# Side-chain changes in a minibinder against an OsmC-like protein

The target was an OsmC-like protein from Eubacteriales.

Target sequence: MDVKVKHIKGMHFQAEGNSKAVTHLDTSTVAGGSGMGASPMEMVLMATAGCSGMDVVSILGKMRIKYTRFEVAVHGDRAAEHPRVFTDVELVYKFWGDGLAQDKLERAVTLSLNKYCSVANMIDKAANLTYRIEVNPE

Starting binder sequence: QKTEVYEAKDDETGERYLLIVSFVYSTDDYDSYRVKLYRKNGDSYEFIEEAEALRDAKGTFHVFWSEGEVELPKENLKLISQ

Predicted structure:
Amino acid sequence: MDVKVKHIKGMHFQAEGNSKAVTHLDTSTVAGGSGMGASPMEMVLMATAGCSGMDVVSILGKMRIKYTRFEVAVHGDRAAEHPRVFTDVELVYKFWGDGLAQDKLERAVTLSLNKYCSVANMIDKAANLTYRIEVNPE
Amino acid sequence: QKTEVYEAKDDETGERYLLIVSFVYSTDDYDSYRVKLYRKNGDSYEFIEEAEALRDAKGTFHVFWSEGEVELPKENLKLISQ
């Protein structure tokens, strides 16, 4: 697997992998960024949620569980001093739909986090990775 | 679209299965398969369901259907036909 990250201007970078999809990186506007993309630390959280989210969609589809919406929210706490690594990462799996079986939702999430999700397994070695499930949240 | 046929045993329950598997797609972490799932009763097979499965890099199938799921490691699989 190969990726290329190209400096554009200021703190703005463009990234491209084997998919040829272009992704943008920057820093926050508070830190002097131009708002052209997610920060590298935000991308770590996005990759964690996205990798696991894809597993969950696949597994629930195979279980024939019907949901109308699915979101993964993620929060990372960082060390107080440099390097300010993530110390704790919480994944919040949000499902909407009628008659959702809680045990099957949890089975899909734990199969992803414990067995299939490569990104989550990498993050779990560096930070305390936890999760919770919300069904029909507001 | 390559179809493979396996006999399988679940060591936890002692149940025996026949799997007729067809590849659907791959991700970075697994391959997805469509599975015609049969229960083996002696020398005969009873069709259970058209199920779906994940296959990991170790060759383990995790099969899902409406009434259950089973994890079948490579050592519990016997390829019968391609």

All structures and binding outcomes described here were computed, and none was measured experimentally.

## Step 1: Asp29Trp

Predicted affinity fell with Asp29Trp, and the starting sequence remained the working design. The binder's loop residue Asp29 had hydrogen-bonded to target Ser118 and rested against Tyr116, although it lay near the like-charged target Asp55. The variant could not be placed reliably, so the cost of a bulky indole at this polar site could only be inferred.

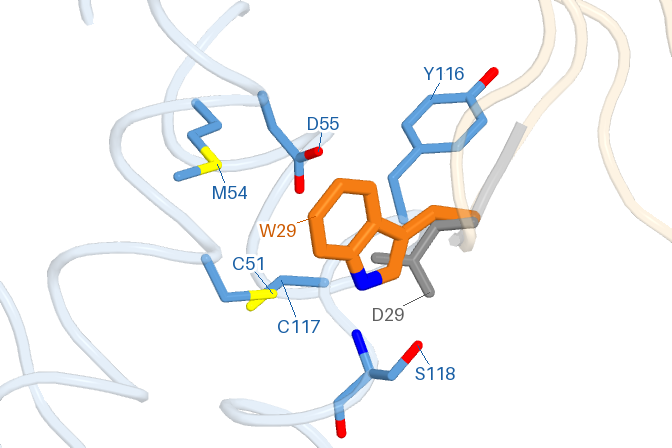
Asp29Trp, with the old side chain in gray, the new one in orange, and target residues including Asp55, Tyr116 and Ser118 in blue. Only one of the repeated predictions is pictured each time, with dashes for its possible hydrogen bonds; a bond that most other predictions lack is treated as absent in the text.

## Step 2: Tyr30Phe

Tyr30Phe raised predicted affinity and was carried forward. In the same loop, the tyrosine had hydrogen-bonded to target Ser58 and leaned on Tyr116. Phenylalanine gave up that bond and lay against target Asp55, Ser58 and Tyr116, while binder Asp29 also came into contact with Asp55. Removing the hydroxyl probably let the loop fit more closely.

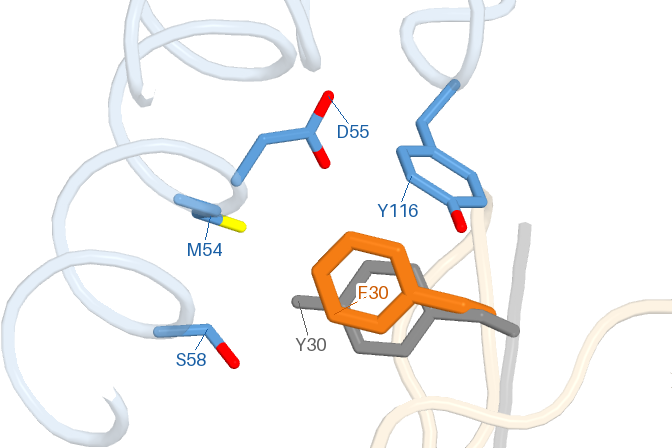
Tyr30Phe beside target Asp55, Ser58 and Tyr116.

## Step 3: Ser32Glu + Leu54Ile + Phe64Leu + Glu69Pro

With Ser32Glu + Leu54Ile + Phe64Leu + Glu69Pro, predicted affinity fell sharply. Binder Leu54 and Phe64 had together covered target Ile59, Lys62, Met63, Leu111 and Tyr116, a largely nonpolar helical surface. Binder Ser32 had hydrogen-bonded to target Lys62, and Glu69 had paired with target Arg107. No dependable complex emerged. Poorer nonpolar coverage or a proline within a strand could have been responsible, but neither was isolated.

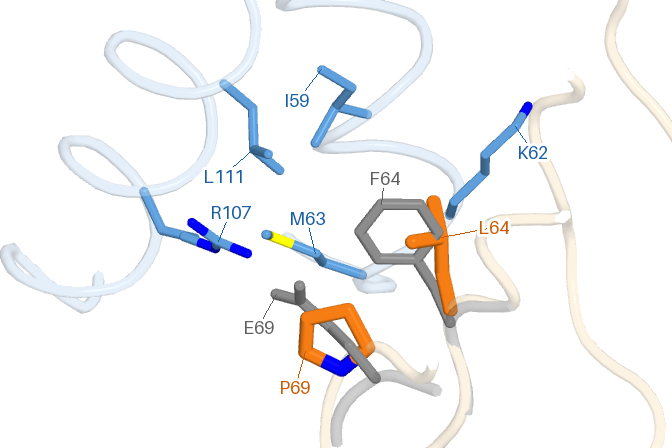
Phe64Leu and Glu69Pro, overlaid on the earlier design's pose, with target Ile59, Met63, Arg107 and Leu111.

## Step 4: Asp28Tyr + Asp29Tyr + Glu52Gln + Leu54Asp

Asp28Tyr + Asp29Tyr + Glu52Gln + Leu54Asp caused a large fall in predicted affinity and left the binding mode uncertain. The set put bulky rings in the loop facing target Ser118 and neutralized binder Glu52, which had formed a salt bridge with target Lys62. It also placed a charge where Leu54 had met target Ile59. Any of these might have contributed.

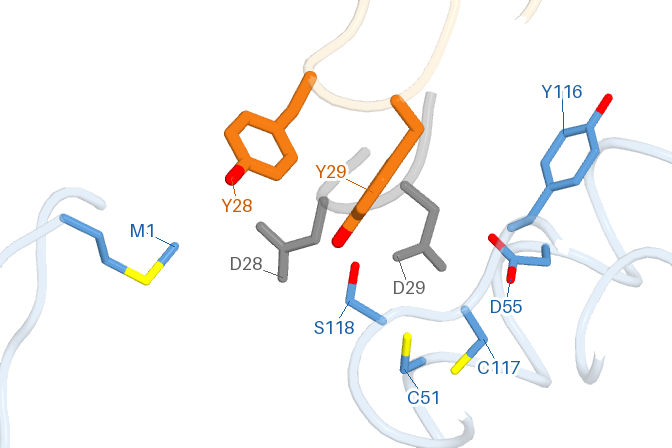
Asp28Tyr and Asp29Tyr near target Met1, Asp55, Tyr116 and Ser118.

## Step 5: His62Asp

Predicted affinity rose with His62Asp, which joined Tyr30Phe in the working design. On the binder's fifth strand, histidine had touched target Leu111 and hydrogen-bonded to Tyr116. Aspartate kept that bond and added salt bridges to target Arg107 and Lys115, suggesting that an acid suited this basic patch. Nearby, binder Asp56 engaged target Lys115 and Tyr116. Binder Tyr25 switched its hydrogen bond from target Ser58 to Lys62, and binder Glu49 lost its bridge to target Arg64.

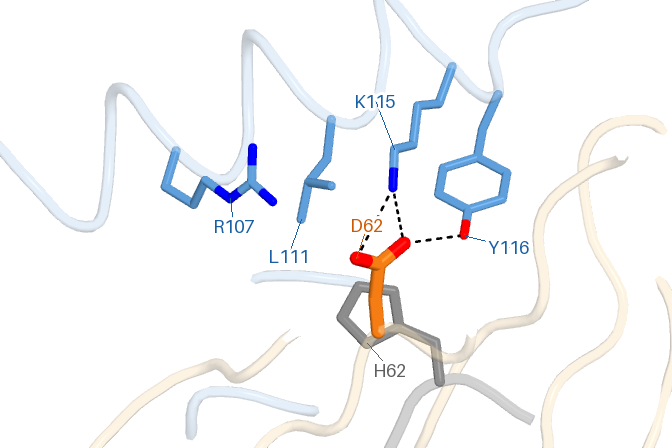
His62Asp among target Arg107, Leu111, Lys115 and Tyr116.

## Step 6: Glu71Tyr

Glu71Tyr lowered predicted affinity steeply. The glutamate, on the binder's sixth strand, had formed salt bridges with target Arg107 and Lys115, and the variant had no trustworthy placement. A neutral ring presumably could not replace the negative charge facing that patch.

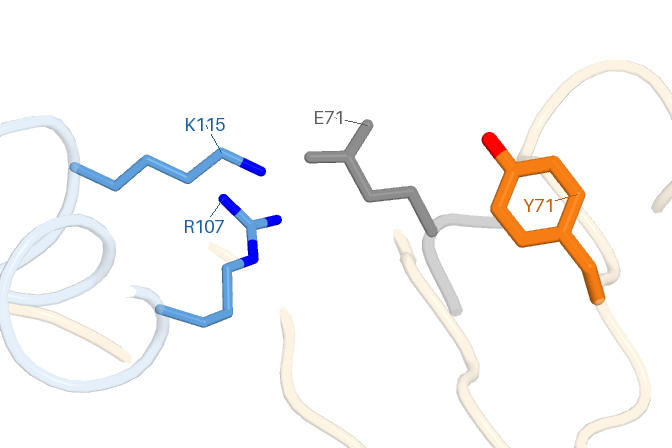
Glu71Tyr, superimposed on the earlier design's pose, with target Arg107 and Lys115.

## Step 7: Ala51Arg + Glu52Phe + Asp62Leu + Glu69Leu

A large drop in predicted affinity followed Ala51Arg + Glu52Phe + Asp62Leu + Glu69Leu. Hydrophobic residues replaced acids that had paired with target Lys62, Arg107 and Lys115, and arginine replaced an alanine that had grazed target Arg64. The complex could not be modelled with confidence. Lost charge complementarity was a likely cause, though the individual effects were inseparable.

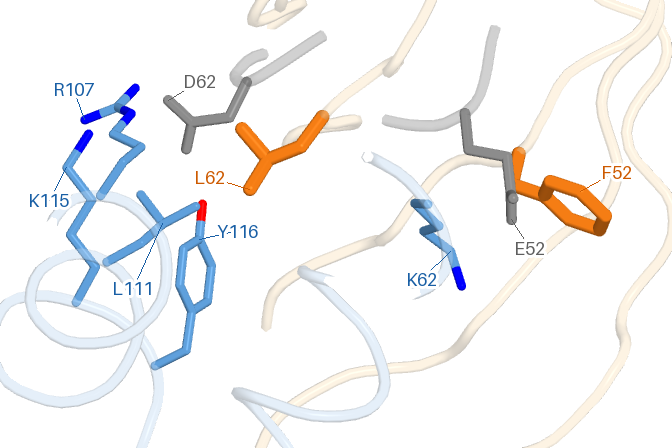
Glu52Phe and Asp62Leu with target Lys62, Arg107, Lys115 and Tyr116.

## Step 8: Asp62Ala

Asp62Ala reduced predicted affinity. Alanine made no lasting contact with the target, forfeiting the salt bridges to Arg107 and Lys115 and the hydrogen bond to Tyr116. Around target Arg64, binder Glu49 regained its bridge while Phe64 lost a backbone hydrogen bond. The result suggested that the carboxylate itself had mattered in step 5, beyond the removal of histidine.

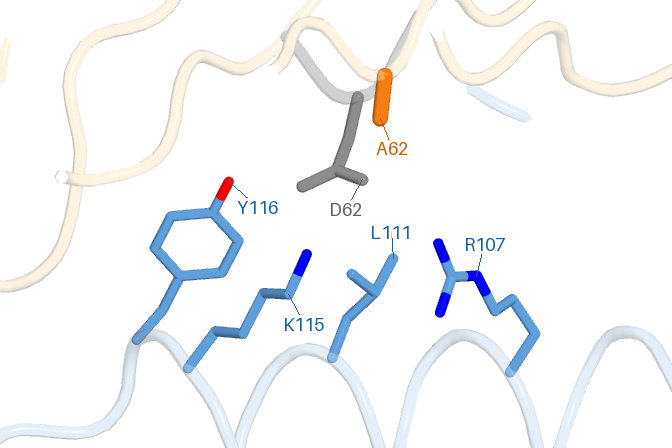
Asp62Ala facing target Arg107, Leu111, Lys115 and Tyr116.

## Step 9: Phe30Ile + Glu50Tyr + Asp62Met + Trp65Glu

Predicted affinity fell far below that of the working design with Phe30Ile + Glu50Tyr + Asp62Met + Trp65Glu. Binder Ile30 still reached target Tyr116 but no longer Asp55 or Ser58, and Met62 only brushed the basic patch. Binder Tyr50 preserved a backbone hydrogen bond to target Arg64, while Glu65 had no persistent contact. The losses at positions 30 and 62 offered the most plausible explanation.

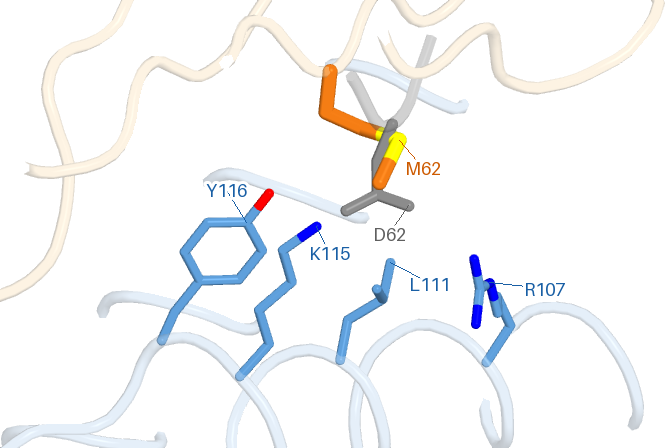
Asp62Met near target Arg107, Leu111, Lys115 and Tyr116.

## Step 10: Glu69Trp

With Glu69Trp, predicted affinity fell. On the binder's sixth strand, tryptophan traded a salt bridge to target Arg107 for packing against Arg107 and Leu111. Binder Asp62 and Glu71 also lost their bridges to that arginine. The large ring may have disturbed its surroundings more than the added packing repaid.

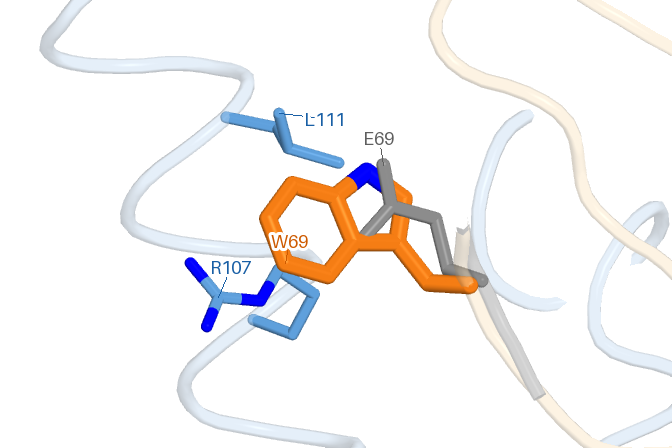
Glu69Trp beside target Arg107 and Leu111.

## Step 11: Arg55Glu

Arg55Glu lowered predicted affinity. Both side chains at this position on the binder's fourth strand merely skimmed target Tyr116, so direct contacts did not explain the result. The effect may have been indirect: among scattered gains and losses, binder Glu71 lost its bridge to target Arg107.

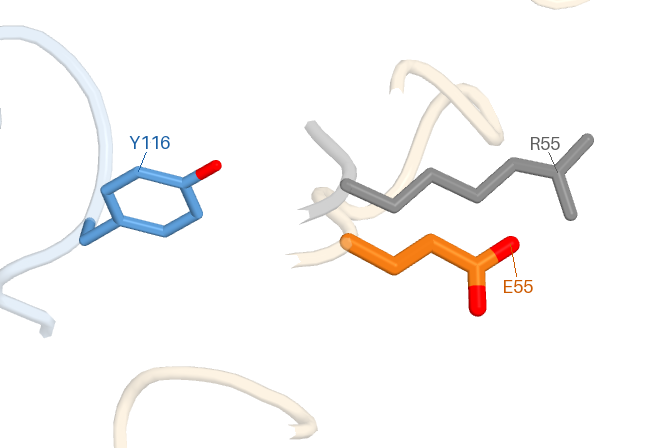
Arg55Glu next to target Tyr116.

## Step 12: Asp29Met

Predicted affinity declined with Asp29Met. Methionine lay against target Cys51 and Asp55 but gave up the contacts with Tyr116 and Cys117 and the hydrogen bonds to Ser118. The backbone bond between binder Asp28 and target Ser118 also disappeared. This polar anchoring apparently outweighed any relief from repulsion by target Asp55.

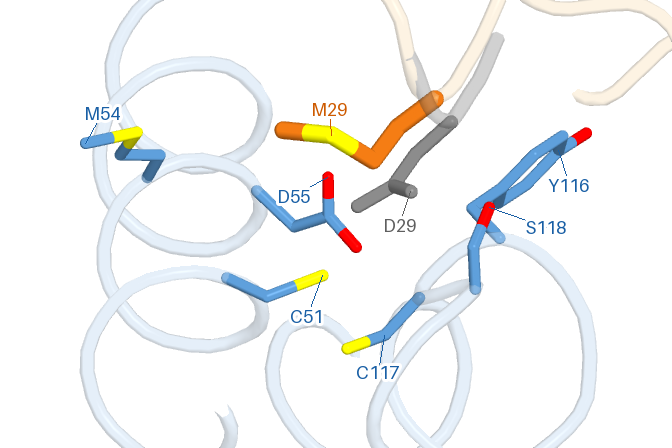
Asp29Met with target Cys51, Asp55, Cys117 and Ser118.

## Step 13: Ser26Glu

Ser26Glu left predicted affinity essentially unchanged and was not retained. Neither side chain at this position on the binder's second strand engaged the target consistently. The backbone bond between binder Phe64 and target Arg64 was lost, which suggested that it contributed little.

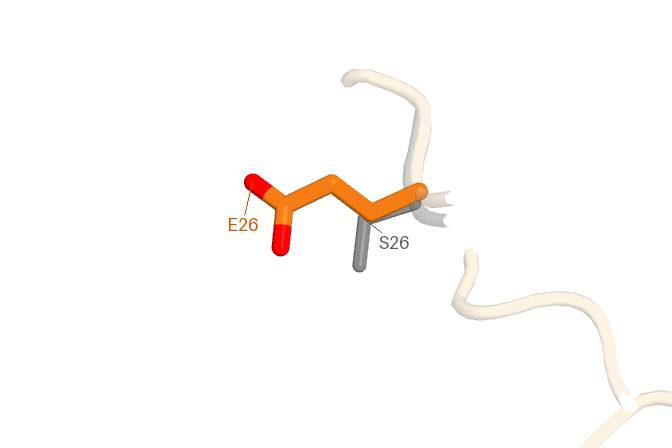
Ser26Glu, with no target residue near enough to be drawn.

## Step 14: Val5Ile + Val21Ala + Phe30Tyr + Trp65Phe

Val5Ile + Val21Ala + Phe30Tyr + Trp65Phe brought a steep fall in predicted affinity. Binder Tyr30 restored the hydrogen bond to target Ser58, reversing step 2, while the other new side chains had no stable target contact. Binder Tyr25 lost its bond to target Lys62, and binder Asp62 its bridge to target Arg107. The contacts did not readily explain so large a fall, and altered packing within the binder may have contributed.

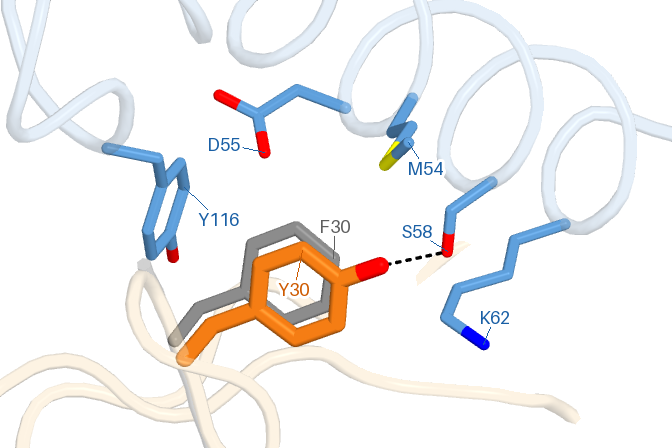
Phe30Tyr near target Asp55, Ser58, Lys62 and Tyr116.

## Step 15: Asp29Asn + Leu54Met + Arg55Lys + Glu69Val

With Asp29Asn + Leu54Met + Arg55Lys + Glu69Val, predicted affinity rose, and all four changes entered the working design. Binder Asn29 kept the hydrogen bonds to target Ser118 and replaced the like-charge approach to target Asp55 with a hydrogen bond. Binder Met54 covered the same residues as leucine, and Lys55 stayed peripheral.

Binder Val69 only grazed target Met63, Arg107 and Leu111, and the salt bridges to Arg107 all disappeared, so they were dispensable in this combination. The neutral amide at position 29 was an attractive explanation for the gain, but no variant tested it alone.

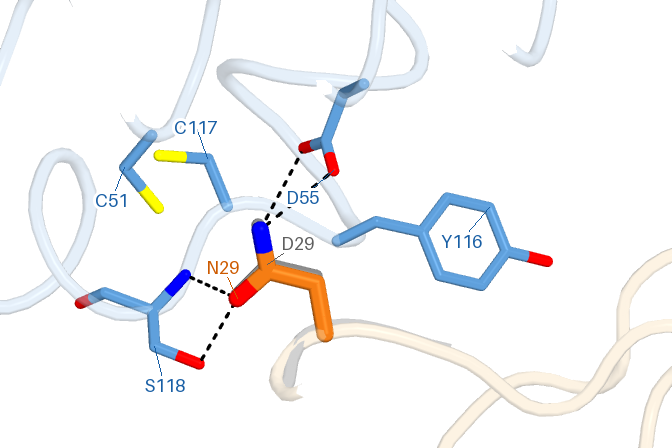
Asp29Asn among target Asp55, Tyr116, Cys117 and Ser118.

## Step 16: Asp62Met

Asp62Met lowered predicted affinity, and the working design kept its aspartate. Methionine made only glancing contacts, losing the salt bridge to target Lys115 and the hydrogen bond to Tyr116. Aspartate thus seemed to be preferred even when it no longer paired with target Arg107.

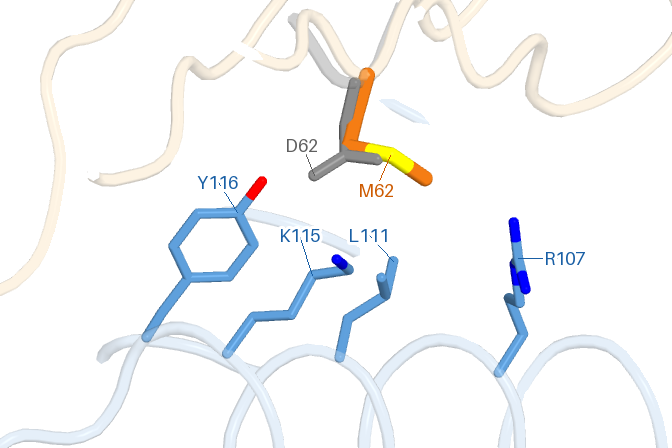
Asp62Met opposite target Arg107, Leu111, Lys115 and Tyr116.

## Final design: Asp29Asn + Tyr30Phe + Leu54Met + Arg55Lys + His62Asp + Glu69Val

The best design combined the changes from steps 2, 5 and 15, and its predicted affinity was far above that of the start.

Final binder sequence: QKTEVYEAKDDETGERYLLIVSFVYSTDNFDSYRVKLYRKNGDSYEFIEEAEAMKDAKGTFDVFWSEGVVELPKENLKLISQ

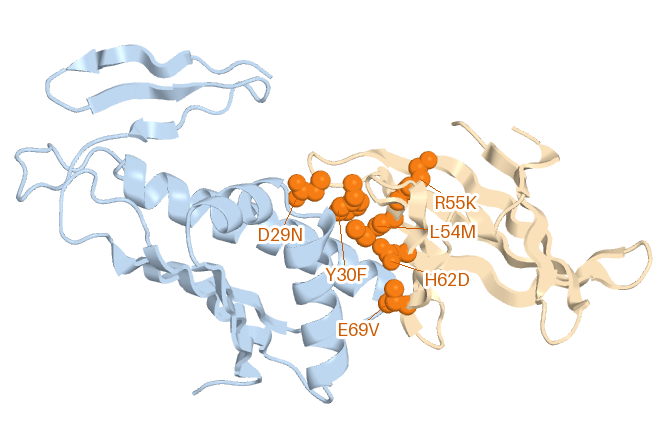
The final complex, with the target in pale blue, the binder in pale orange, and side chains that differ from the start as orange spheres.

## What the predictions favored

In the binder's loop, the predictions favored a compact polar residue at position 29 that could hydrogen-bond to target Ser118, with asparagine also accommodating target Asp55. At position 30 they favored phenylalanine over tyrosine, lying against target Ser58, Lys62 and Tyr116.

On the strands, they favored acids at binder positions 62 and 71, facing target Lys115, and single changes supported both. Binder Asp56 also paired with Lys115, while binder Glu52, Tyr25 and Ser32 made polar contacts with target Lys62. Hydrophobic side chains at binder positions 54 and 64 covered the surface around target Ile59, Met63 and Leu111. These further roles rested on modelled contacts and were not tested singly.

The predictions disfavored large nonpolar residues at binder position 29, nonpolar ones at 62, tyrosine at 71, tryptophan at 69 and glutamate at 55. Extra packing did not appear to help where it displaced well-matched polar contacts.